Engineer: What is the target, and where does the antibody sit on it?

Analyst: It is the ferric uptake regulation protein of Bacteroides sp. CAG:927, or possibly one domain of it. The site combines a loop near the N-terminus, its flanking helices, and a later loop and helix. Every structure and outcome here is a model's prediction, plausible but untested by experiment.

Engineer: The target sequence is: MHIINKHDRIISMLTAAGIRLSHQRMAILQYLLDHNTHPTVADIYDHLHPEFPTLSRTTVYNTLKLLVESGAVTQLDIDTESAHYDADLSPHAHFLCRCCRRVFDVPLPSHPLEVPQGFTTDSVSISYHGLCPSCAKDTLLN

The starting antibody Fv is: VH: QVQLQQSGAELMKPGASVKISCKSTGYTFTSFAMEWIKQRPGHGLEWIGEILVKLGLANYNEKFKGKATFTADTSSNTAYMQLSSLTFEDSAVYYCARQSDDYSVFGLAYWGQGTSVTVSS VL: DIVMTQSPSSLSASLGGRVTITCKASQDIGKALGWYQHRPGKGPRLLIHYASKLLPGIPSRFSGGGSGRDYSFNISNLEPEDIATYYCLQDDDALTFGGGTKLEIK

Predicted complex (target, then binder):
């Protein structure tokens, strides 16, 4: 009962993108909406495969490609080793921990970033690289 | 009022290419994916893939990658499927189809009449 | 890919009779299954979605059921217009059809 609005939201997001509805496509988008962890293809596959034993990594990738190209989901370029995906389209920045490889949401800077006069800005992406608090603490203990 | 009108039958030689059209009326063409289905006698129906018409983004069944190419022309509300390097196994009836307007209904509610492709030497 | 095993491949029945067609999926498809009627020279017609829900305008003599991997489709009070090939379709992601059942009426 309490997730009835999320089910309708998933249908709305897929249909607004012109994506044909399917049970696996809905489950992939549901996972992204339920988990603010910026998952990779592998993360989504590993989570869903027990429920969908014939789910392939290719199906996950193709669904994410449809979602990204339609603008329903963002692919993050922050990690050169793996693509990460974010269903939160609100303005924010990201932090990649080089140790645990997790991607975190961080707030945008409080003052506007300047662009030289005469440039037309279509989008801005802000990414930080370093150590998260947990890995920074563990590194000091090692 | 949703109608999918396909192009006529094709007689083709092995190794040739063919392009099948599917003209849409009665709805906003860019709001839905177009599905393509193959029906070979004795082999049932097979999904070839789909095109997200708005972006021209195709998603193919792995079996048909390299065989089928989807395009769409939003000015004429027409989806196309090209089959390349035709073989006798490509002899079939091909359908375009679209999902229901009622999003609580999963399945392909609208179908074209079919296009027969015959490949013979 | 999800494999749909449909049986029988053909059957023959009398007017006013009843027939049953089955589909077995290679995995649990969560009732993501439709039943289609296909008459030659026309596109297939969706009769039933979500395993058991009739489309508007479809006579109640058509019915469907099942869950998990095992699904059935029934036609009662057979009429001459029911001569067709019937297909199940799983619509979970990549669409996969059953092999079809050709219905003849004696």
């Amino acid at each position: 009962m309490h997730i009835i609005n999320k089910h309708d939201r998933i249908i709305s997001m897929l249909t607004a993108a012109g994506i044909r509805l399917s049970h696996q496509r809905m489950a992939i988008l549901q996972y992204l909406l339920d988990h603010n962890t910026h998952p990779t293809v592998a993360d989504i596959y590993d989570h869903l495969h027990p429920e969908f034993p014939t789910l392939s990594r290719t199906t996950v990738y193709n669904t994410l490609k449809l979602l990204v190209e339609s603008g329903a989901v963002t692919q993050l370029d922050i990690d050169t080793e793996s693509a990460h995906y974010d269903a939160d389209l609100s303005p924010h920045a990201h932090f990649l921990c080089r140790c645990c490889r997790r991607v975190f949401d961080v707030p945008l800077p409080s003052h506007p970033l300047e662009v030289p006069q005469g440039f037309t800005t279509d989008s801005v992406s802000i990414s930080y690289h370093g150590l998260c608090p947990s890995c920074a603490k563990d590194t000091l203990l090692n | 009022q949703v109608q999918l009108q396909q192009s006529g039958a094709e007689l083709m030689k092995p190794g040739a290419s063919v392009k099948i059209s599917c003209k849409s009326t009665g709805y906003t063409f860019t709001s839905f994916a177009m599905e393509w289905i193959k029906q070979r006698p004795g082999h049932g129906l097979e999904w070839i893939g789909e095109i997200l018409v708005k972006l021209g983004l195709a998603n193919y069944n792995e079996k048909f990658k390299g065989k089928a190419t989807f395009t769409a022309d939003t000015s004429s509300n027409t989806a196309y499927m090209q089959l390349s390097s035709l073989t006798f196994e490509d002899s079939a009836v091909y359908y375009c189809a679209r999902q229901s307007d009622d999003y609580s209904v999963f399945g392909l509610a609208y179908w074209g009449q079919g296009t027969s492709v015959t490949v013979s030497s | 890919d999800i494999v749909m095993t449909q049986s029988p491949s053909s059957l023959s029945a009398s007017l006013g009779g009843r027939v049953t067609i089955t589909c077995k999926a290679s995995q649990d498809i969560g009732k993501a299954l439709g039943w289609y009627q296909h008459r030659p020279g026309k596109g297939p017609r969706l009769l039933i979605h979500y395993a058991s829900k009739l489309l508007p305008g479809i006579p109640s003599r058509f019915s469907g059921g099942g869950s998990g991997r095992d699904y059935s489709f029934n036609i009662s009070n057979l009429e001459p217009e029911d001569i067709a090939t019937y297909y199940c379709l799983q619509d979970d992601d990549a669409l996969t059809f059953g092999g079809g059942t050709k219905l003849e009426i004696k």

Numbering runs sequentially along each chain. What does heavy-chain p.Ala33Gly/p.Gln99Tyr do?

Analyst: Ala33 grazes target Gly18 and Arg20, while Gln99 rests against Arg20 and hydrogen-bonds to the Leu21 backbone. The variant scores far below the parent, our best design so far. Tyr99 still meets Arg20 but bonds to the Gly18 backbone instead, and Gly33 only brushes Gly18. Losing the Leu21 bond may matter, though either substitution could be responsible.

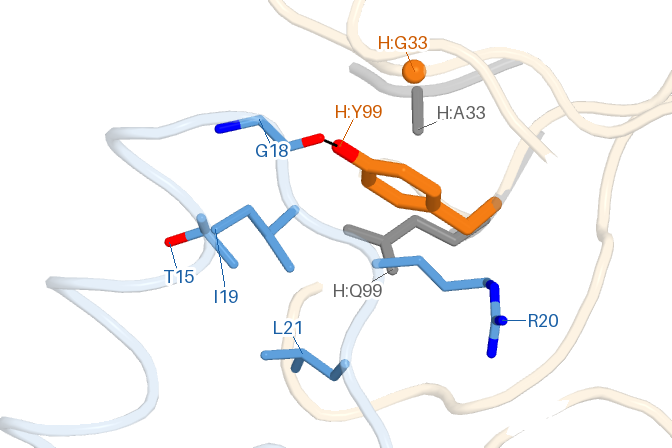
Heavy-chain p.Ala33Gly/p.Gln99Tyr beside target Gly18, Arg20 and Leu21, with old side chains gray, new ones orange and target residues blue. Dashes in these pictures mark polar contacts in a single prediction; some don't hold up in repeat predictions, and the text doesn't count them.

Engineer: And heavy-chain p.Glu35Tyr alone?

Analyst: Glu35 forms a salt bridge with target Arg20. This scores far below the parent, with no reliable binding pose. A bulky, neutral ring probably cannot replace the carboxylate that balances the arginine's charge.

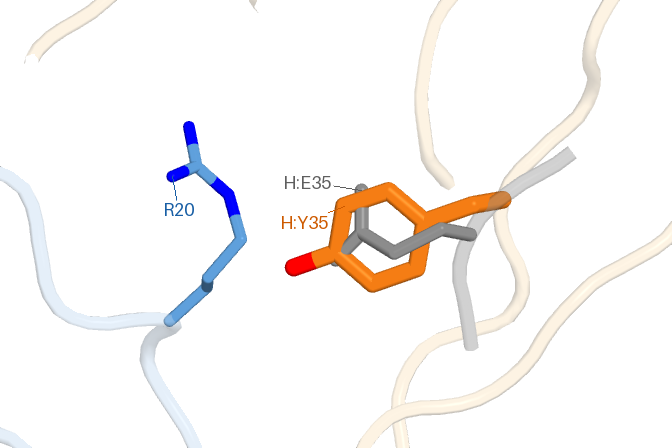
Heavy-chain p.Glu35Tyr with target Arg20.

Engineer: What about heavy-chain p.Glu50Gln with light-chain p.Leu95Trp?

Analyst: Glu50 makes salt bridges to target Arg20 and Arg25, and Leu95 lies against Arg20. The pair lands far below the parent, and its placement is uncertain. Removing a charge and adding bulk around the same arginine could each do harm.

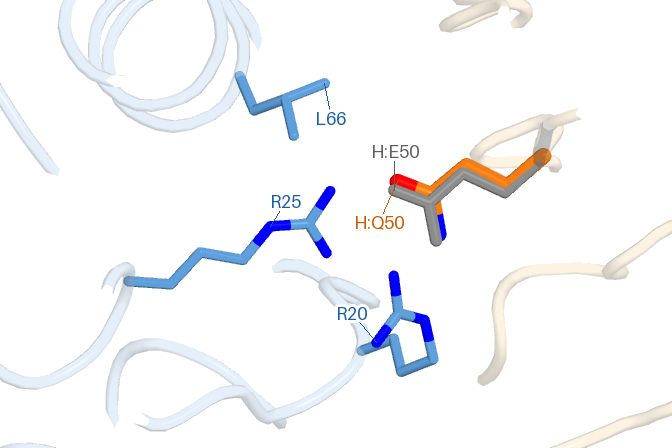
Heavy-chain p.Glu50Gln, laid onto the parent's pose, with target Arg20, Arg25 and Leu66.

Engineer: Suppose heavy-chain p.Ser31Gln goes with light-chain p.Leu95Arg.

Analyst: Ser31 skims target Thr15 and Gly18; Leu95 flanks Arg20. The score falls far below the parent's, again without a trustworthy pose. A positive charge beside target Arg20 may repel it, but Gln31's share is unknown.

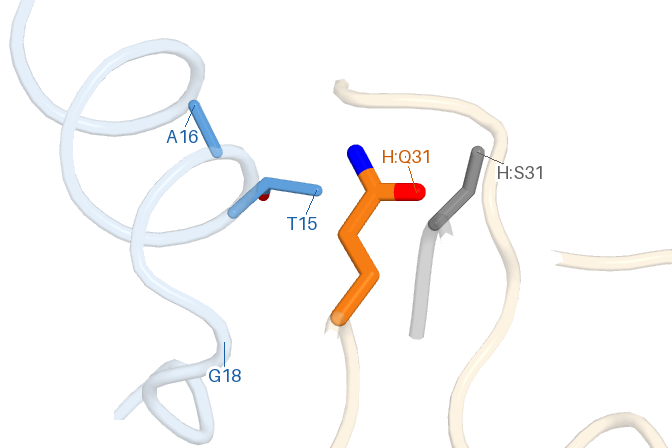
Heavy-chain p.Ser31Gln near target Thr15, Ala16 and Gly18.

Engineer: How about heavy-chain p.Gln99Glu with light-chain p.Asp93Leu?

Analyst: Gln99 bonds to the target's Leu21 backbone, and Asp93 touches Gln24 and hydrogen-bonds to Thr59. This scores far below the parent, and no convincing complex emerges. Glutamate lacks glutamine's hydrogen-bond donor and leucine has no polar side chain, so both bonds may be lost.

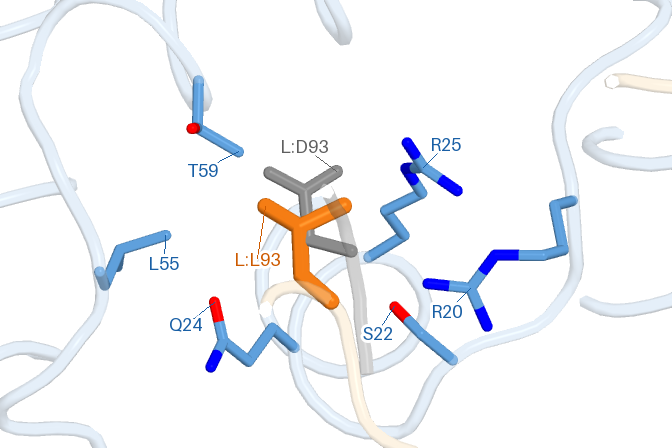
Light-chain p.Asp93Leu among target Arg20, Gln24, Arg25 and Thr59.

Engineer: What happens with light-chain p.Gly30Gln/p.Ala32Tyr?

Analyst: Neither small CDR-L1 residue has a lasting target contact. The variant scores above the parent and replaces it. Gln30 hydrogen-bonds to the backbone of target Glu51, and Tyr32 both packs against and bonds to His23. The longer side chains seem to reach unused surface, though they share the credit.

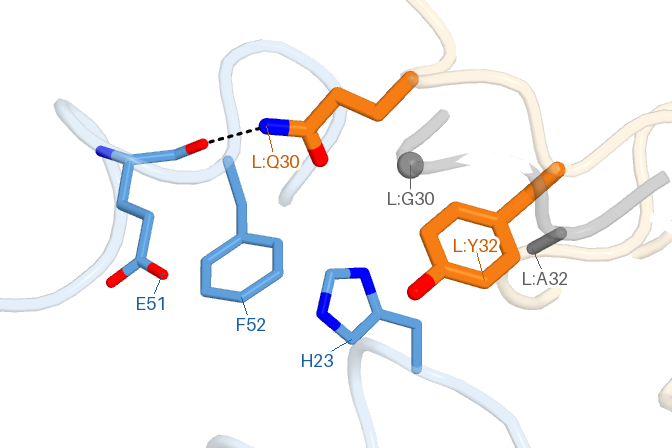
Light-chain p.Gly30Gln/p.Ala32Tyr with target His23, Glu51 and Phe52.

Engineer: And heavy-chain p.Tyr103Met?

Analyst: Tyr103, in CDR-H3, covers target Ile11, Thr15 and Leu21. Methionine scores below the parent. It keeps only Ile11, and heavy-chain Lys54 loses its bond to the target's Ala16 backbone, despite added light-chain contacts with His23. A broad ring probably covers this largely hydrophobic patch better than a thin chain.

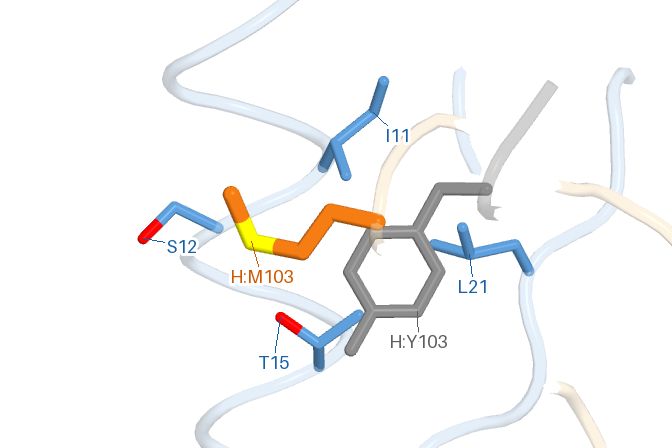
Heavy-chain p.Tyr103Met against target Ile11, Thr15 and Leu21.

Engineer: What comes of heavy-chain p.Ser31Gly/p.Leu52Ala?

Analyst: Ser31 only skims target Thr15 and Gly18, whereas Leu52 presses on Ile19 and Leu66. The pair scores above the parent, so both substitutions carry forward. Gly31 and Ala52 make only glancing contacts, but heavy-chain Leu55 now reaches target Ile19 and Leu66, and Lys54 meets Ala17. Less bulk may let CDR-H2 settle closer.

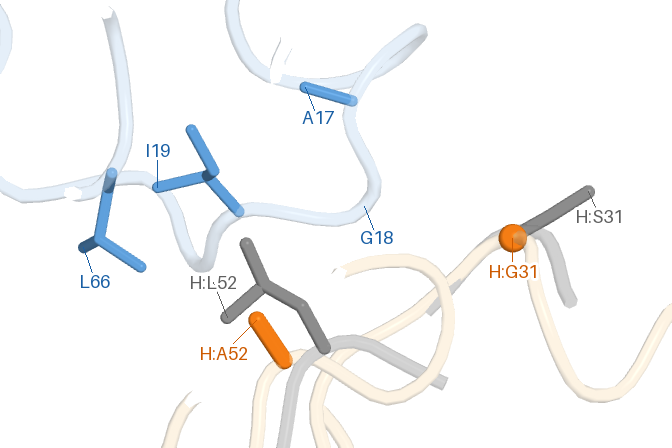
Heavy-chain p.Ser31Gly/p.Leu52Ala near target Ala17, Gly18, Ile19 and Leu66.

Engineer: Then heavy-chain p.Ala52Tyr with light-chain p.Asp93Tyr?

Analyst: Ala52 brushes target Gly18 and Leu66. Asp93 now has a salt bridge to Arg25 as well as its Thr59 bond. The result is far below the parent. Tyr52 gains packing and bonds to Arg25 and the Arg20 backbone, but Tyr93 loses the salt bridge and Thr59 bond. The pose shifts, and heavy-chain Ala33 and Lys54 lose their holds on target Gly18, Ala16 and Ala17. The new contacts apparently cannot repay those losses.

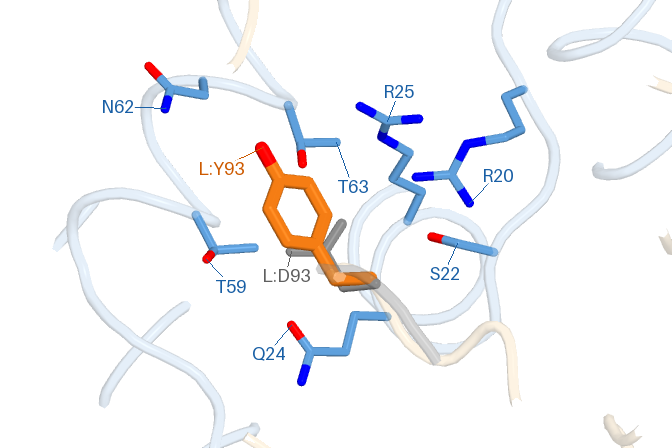
Light-chain p.Asp93Tyr with target Arg20, Gln24, Arg25 and Thr59.

Engineer: What about heavy-chain p.Ala52Leu/p.Leu57Tyr?

Analyst: Ala52 has just those light contacts, and Leu57 lies along target Lys65, Leu66 and Glu69. This variant scores below the parent. Tyr57 bonds to Lys65 and Leu52 regains Ile19 and Leu66, but heavy-chain Leu55 loses those two and Lys54 loses Ala17. That fits a preference for a small residue at 52, although Tyr57 may contribute.

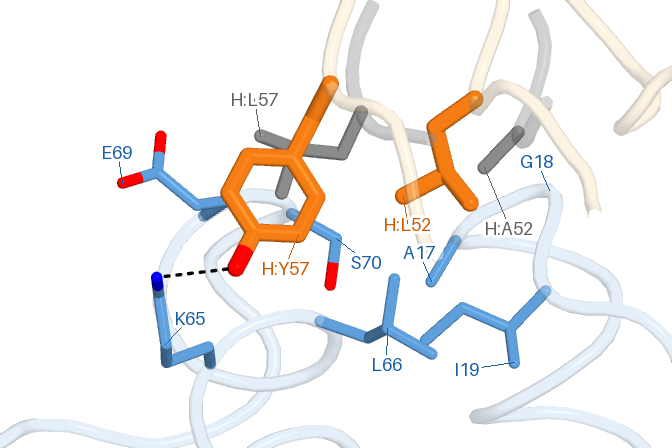
Heavy-chain p.Ala52Leu/p.Leu57Tyr beside target Ile19, Lys65, Leu66 and Glu69.

Engineer: And heavy-chain p.Leu55Trp with light-chain p.Asp93Trp?

Analyst: Leu55 spans target Ile19, Leu66, Glu69 and Ser70; Asp93 holds Arg25 and Thr59. Together they score far below the parent. Trp55 bonds to the Ala17 backbone but keeps only Ser70 of its old partners, and Trp93 packs without the salt bridge or Thr59 bond. The rings seem to fit poorly where leucine nestles and aspartate supplies charge.

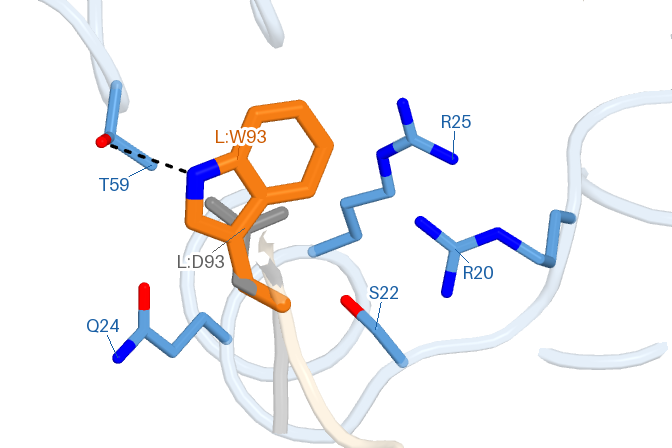
Light-chain p.Asp93Trp among target Arg20, Gln24, Arg25 and Thr59.

Engineer: How does heavy-chain p.Lys54His fare with light-chain p.Tyr32Leu?

Analyst: Lys54 bonds to the target's Ala16 backbone and touches Ala17, while Tyr32 leans on His23. It scores below the parent. Leu32 still meets His23, but His54 hardly reaches either alanine, and heavy-chain Leu55 loses much of its packing. Lysine's reach may help seat CDR-H2, though the light-chain substitution could also count.

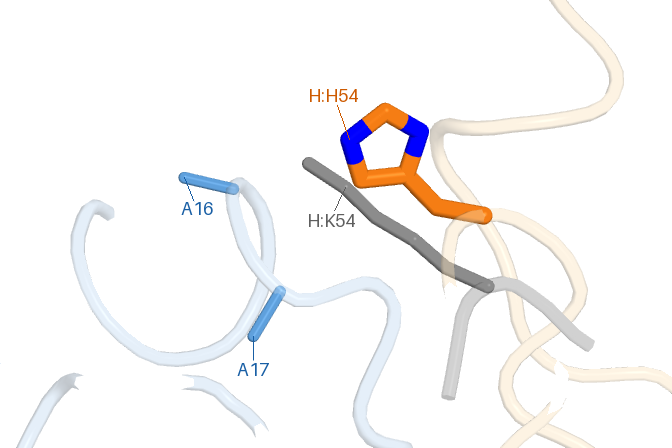
Heavy-chain p.Lys54His next to target Ala16 and Ala17.

Engineer: What does light-chain p.Asp92Asn do?

Analyst: Asp92, in CDR-L3, hydrogen-bonds to target His23 and Gln24 through backbone and side chain, and touches Phe52. Asparagine scores above the parent and is kept. It bonds to Ser22 through backbone, and to His23 and Thr54. Light-chain Asp28 gains target Pro53 and Asp93 packs against Arg25, while Gln27 releases Thr54. An amide both donates and accepts hydrogen bonds, which may suit this polar patch.

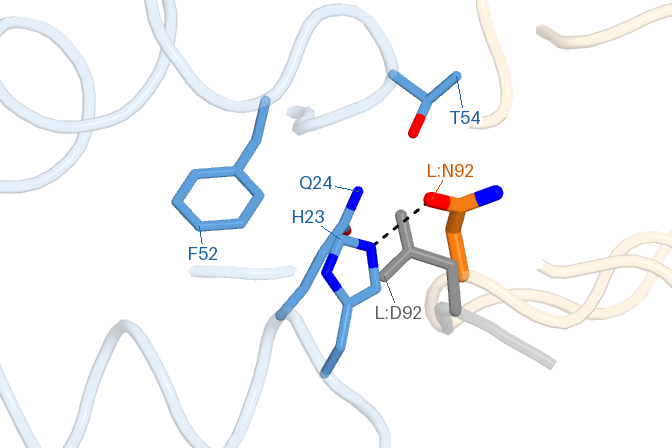
Light-chain p.Asp92Asn with target His23, Gln24, Phe52 and Thr54.

Engineer: And light-chain p.Asp91Asn/p.Asn92Glu?

Analyst: Asp91 grazes target Ser22, and Asn92 has the bonds just described. The score drops below the parent's. Asn91 bonds to Arg20 and the Leu21 and His23 backbones, but Glu92 loses the Ser22 and Thr54 bonds. Heavy-chain Gln99 also stops packing on target Leu21, and Phe106 on Ser22 and His23. An acid at 92 may be less suitable, or Asn91 may displace CDR-H3.

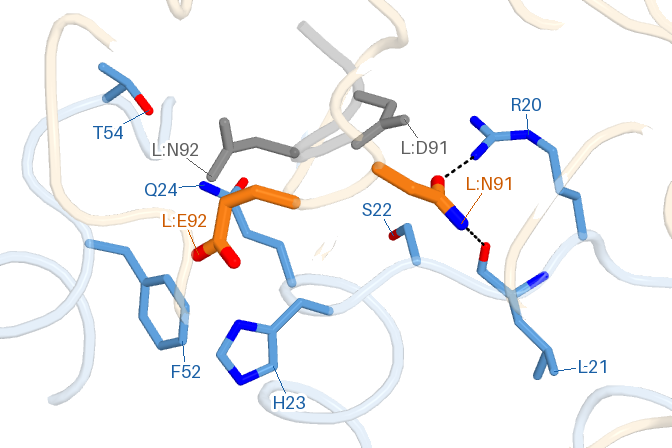
Light-chain p.Asp91Asn/p.Asn92Glu around target Arg20, Ser22, His23 and Thr54.

Engineer: What about heavy-chain p.Ala33Ser with light-chain p.Ile29Thr?

Analyst: Ala33 shares a backbone hydrogen bond with target Gly18, and Ile29 scarcely reaches Thr54. The variant scores about level with the parent, which stays. Ser33 keeps the bond and adds contact with Arg20, Thr29 remains peripheral, and light-chain Asn92 rearranges its contacts around His23. These modest changes seem to offset each other or matter little.

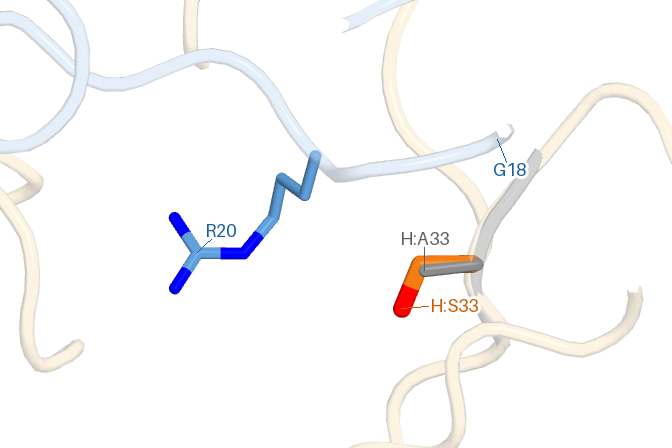
Heavy-chain p.Ala33Ser beside target Gly18 and Arg20.

Engineer: Which design is best overall?

Analyst: The one with heavy-chain p.Ser31Gly/p.Leu52Ala and light-chain p.Gly30Gln/p.Ala32Tyr/p.Asp92Asn. It scores far above the start, with a confidently predicted interface.

Its sequence is: VH: QVQLQQSGAELMKPGASVKISCKSTGYTFTGFAMEWIKQRPGHGLEWIGEIAVKLGLANYNEKFKGKATFTADTSSNTAYMQLSSLTFEDSAVYYCARQSDDYSVFGLAYWGQGTSVTVSS VL: DIVMTQSPSSLSASLGGRVTITCKASQDIQKYLGWYQHRPGKGPRLLIHYASKLLPGIPSRFSGGGSGRDYSFNISNLEPEDIATYYCLQDNDALTFGGGTKLEIK

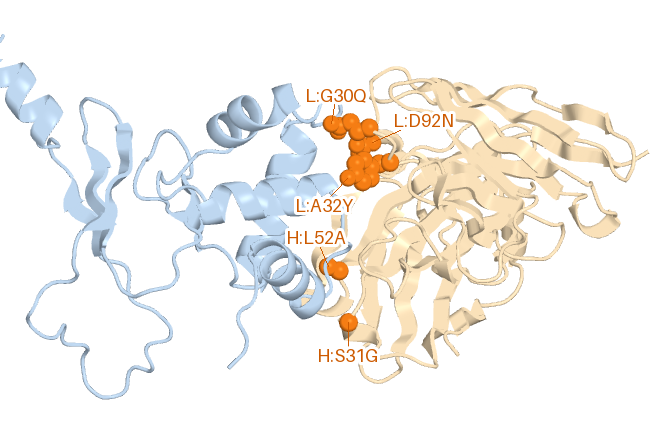
The whole final complex, with the target pale blue, the binder pale orange and side chains that differ from the start as orange spheres.

Engineer: So what does this target want from a binder?

Analyst: The predictions favor acids around target Arg20 and Arg25: heavy-chain Glu35 and Glu50 and light-chain Asp93, with light-chain Leu95 alongside. They favor heavy-chain Gln99 bonding to the target's Leu21 backbone, and aromatic heavy-chain Tyr103 and Phe106 covering Ile11, Leu21 and Met26. In CDR-H2, a small residue at 52 appears to let Lys54, Leu55 and Leu57 settle against the target's helices. Around target His23 and Glu51 to Thr54, they favor light-chain Gln30 and Tyr32 and a neutral amide at 92.

They disfavor removing the arginines' acidic partners, adding bulk or positive charge beside Arg20, and crowding CDR-H2 with large rings, though most of that evidence comes from paired substitutions. A new contact is a poor bargain when it costs neighboring residues theirs.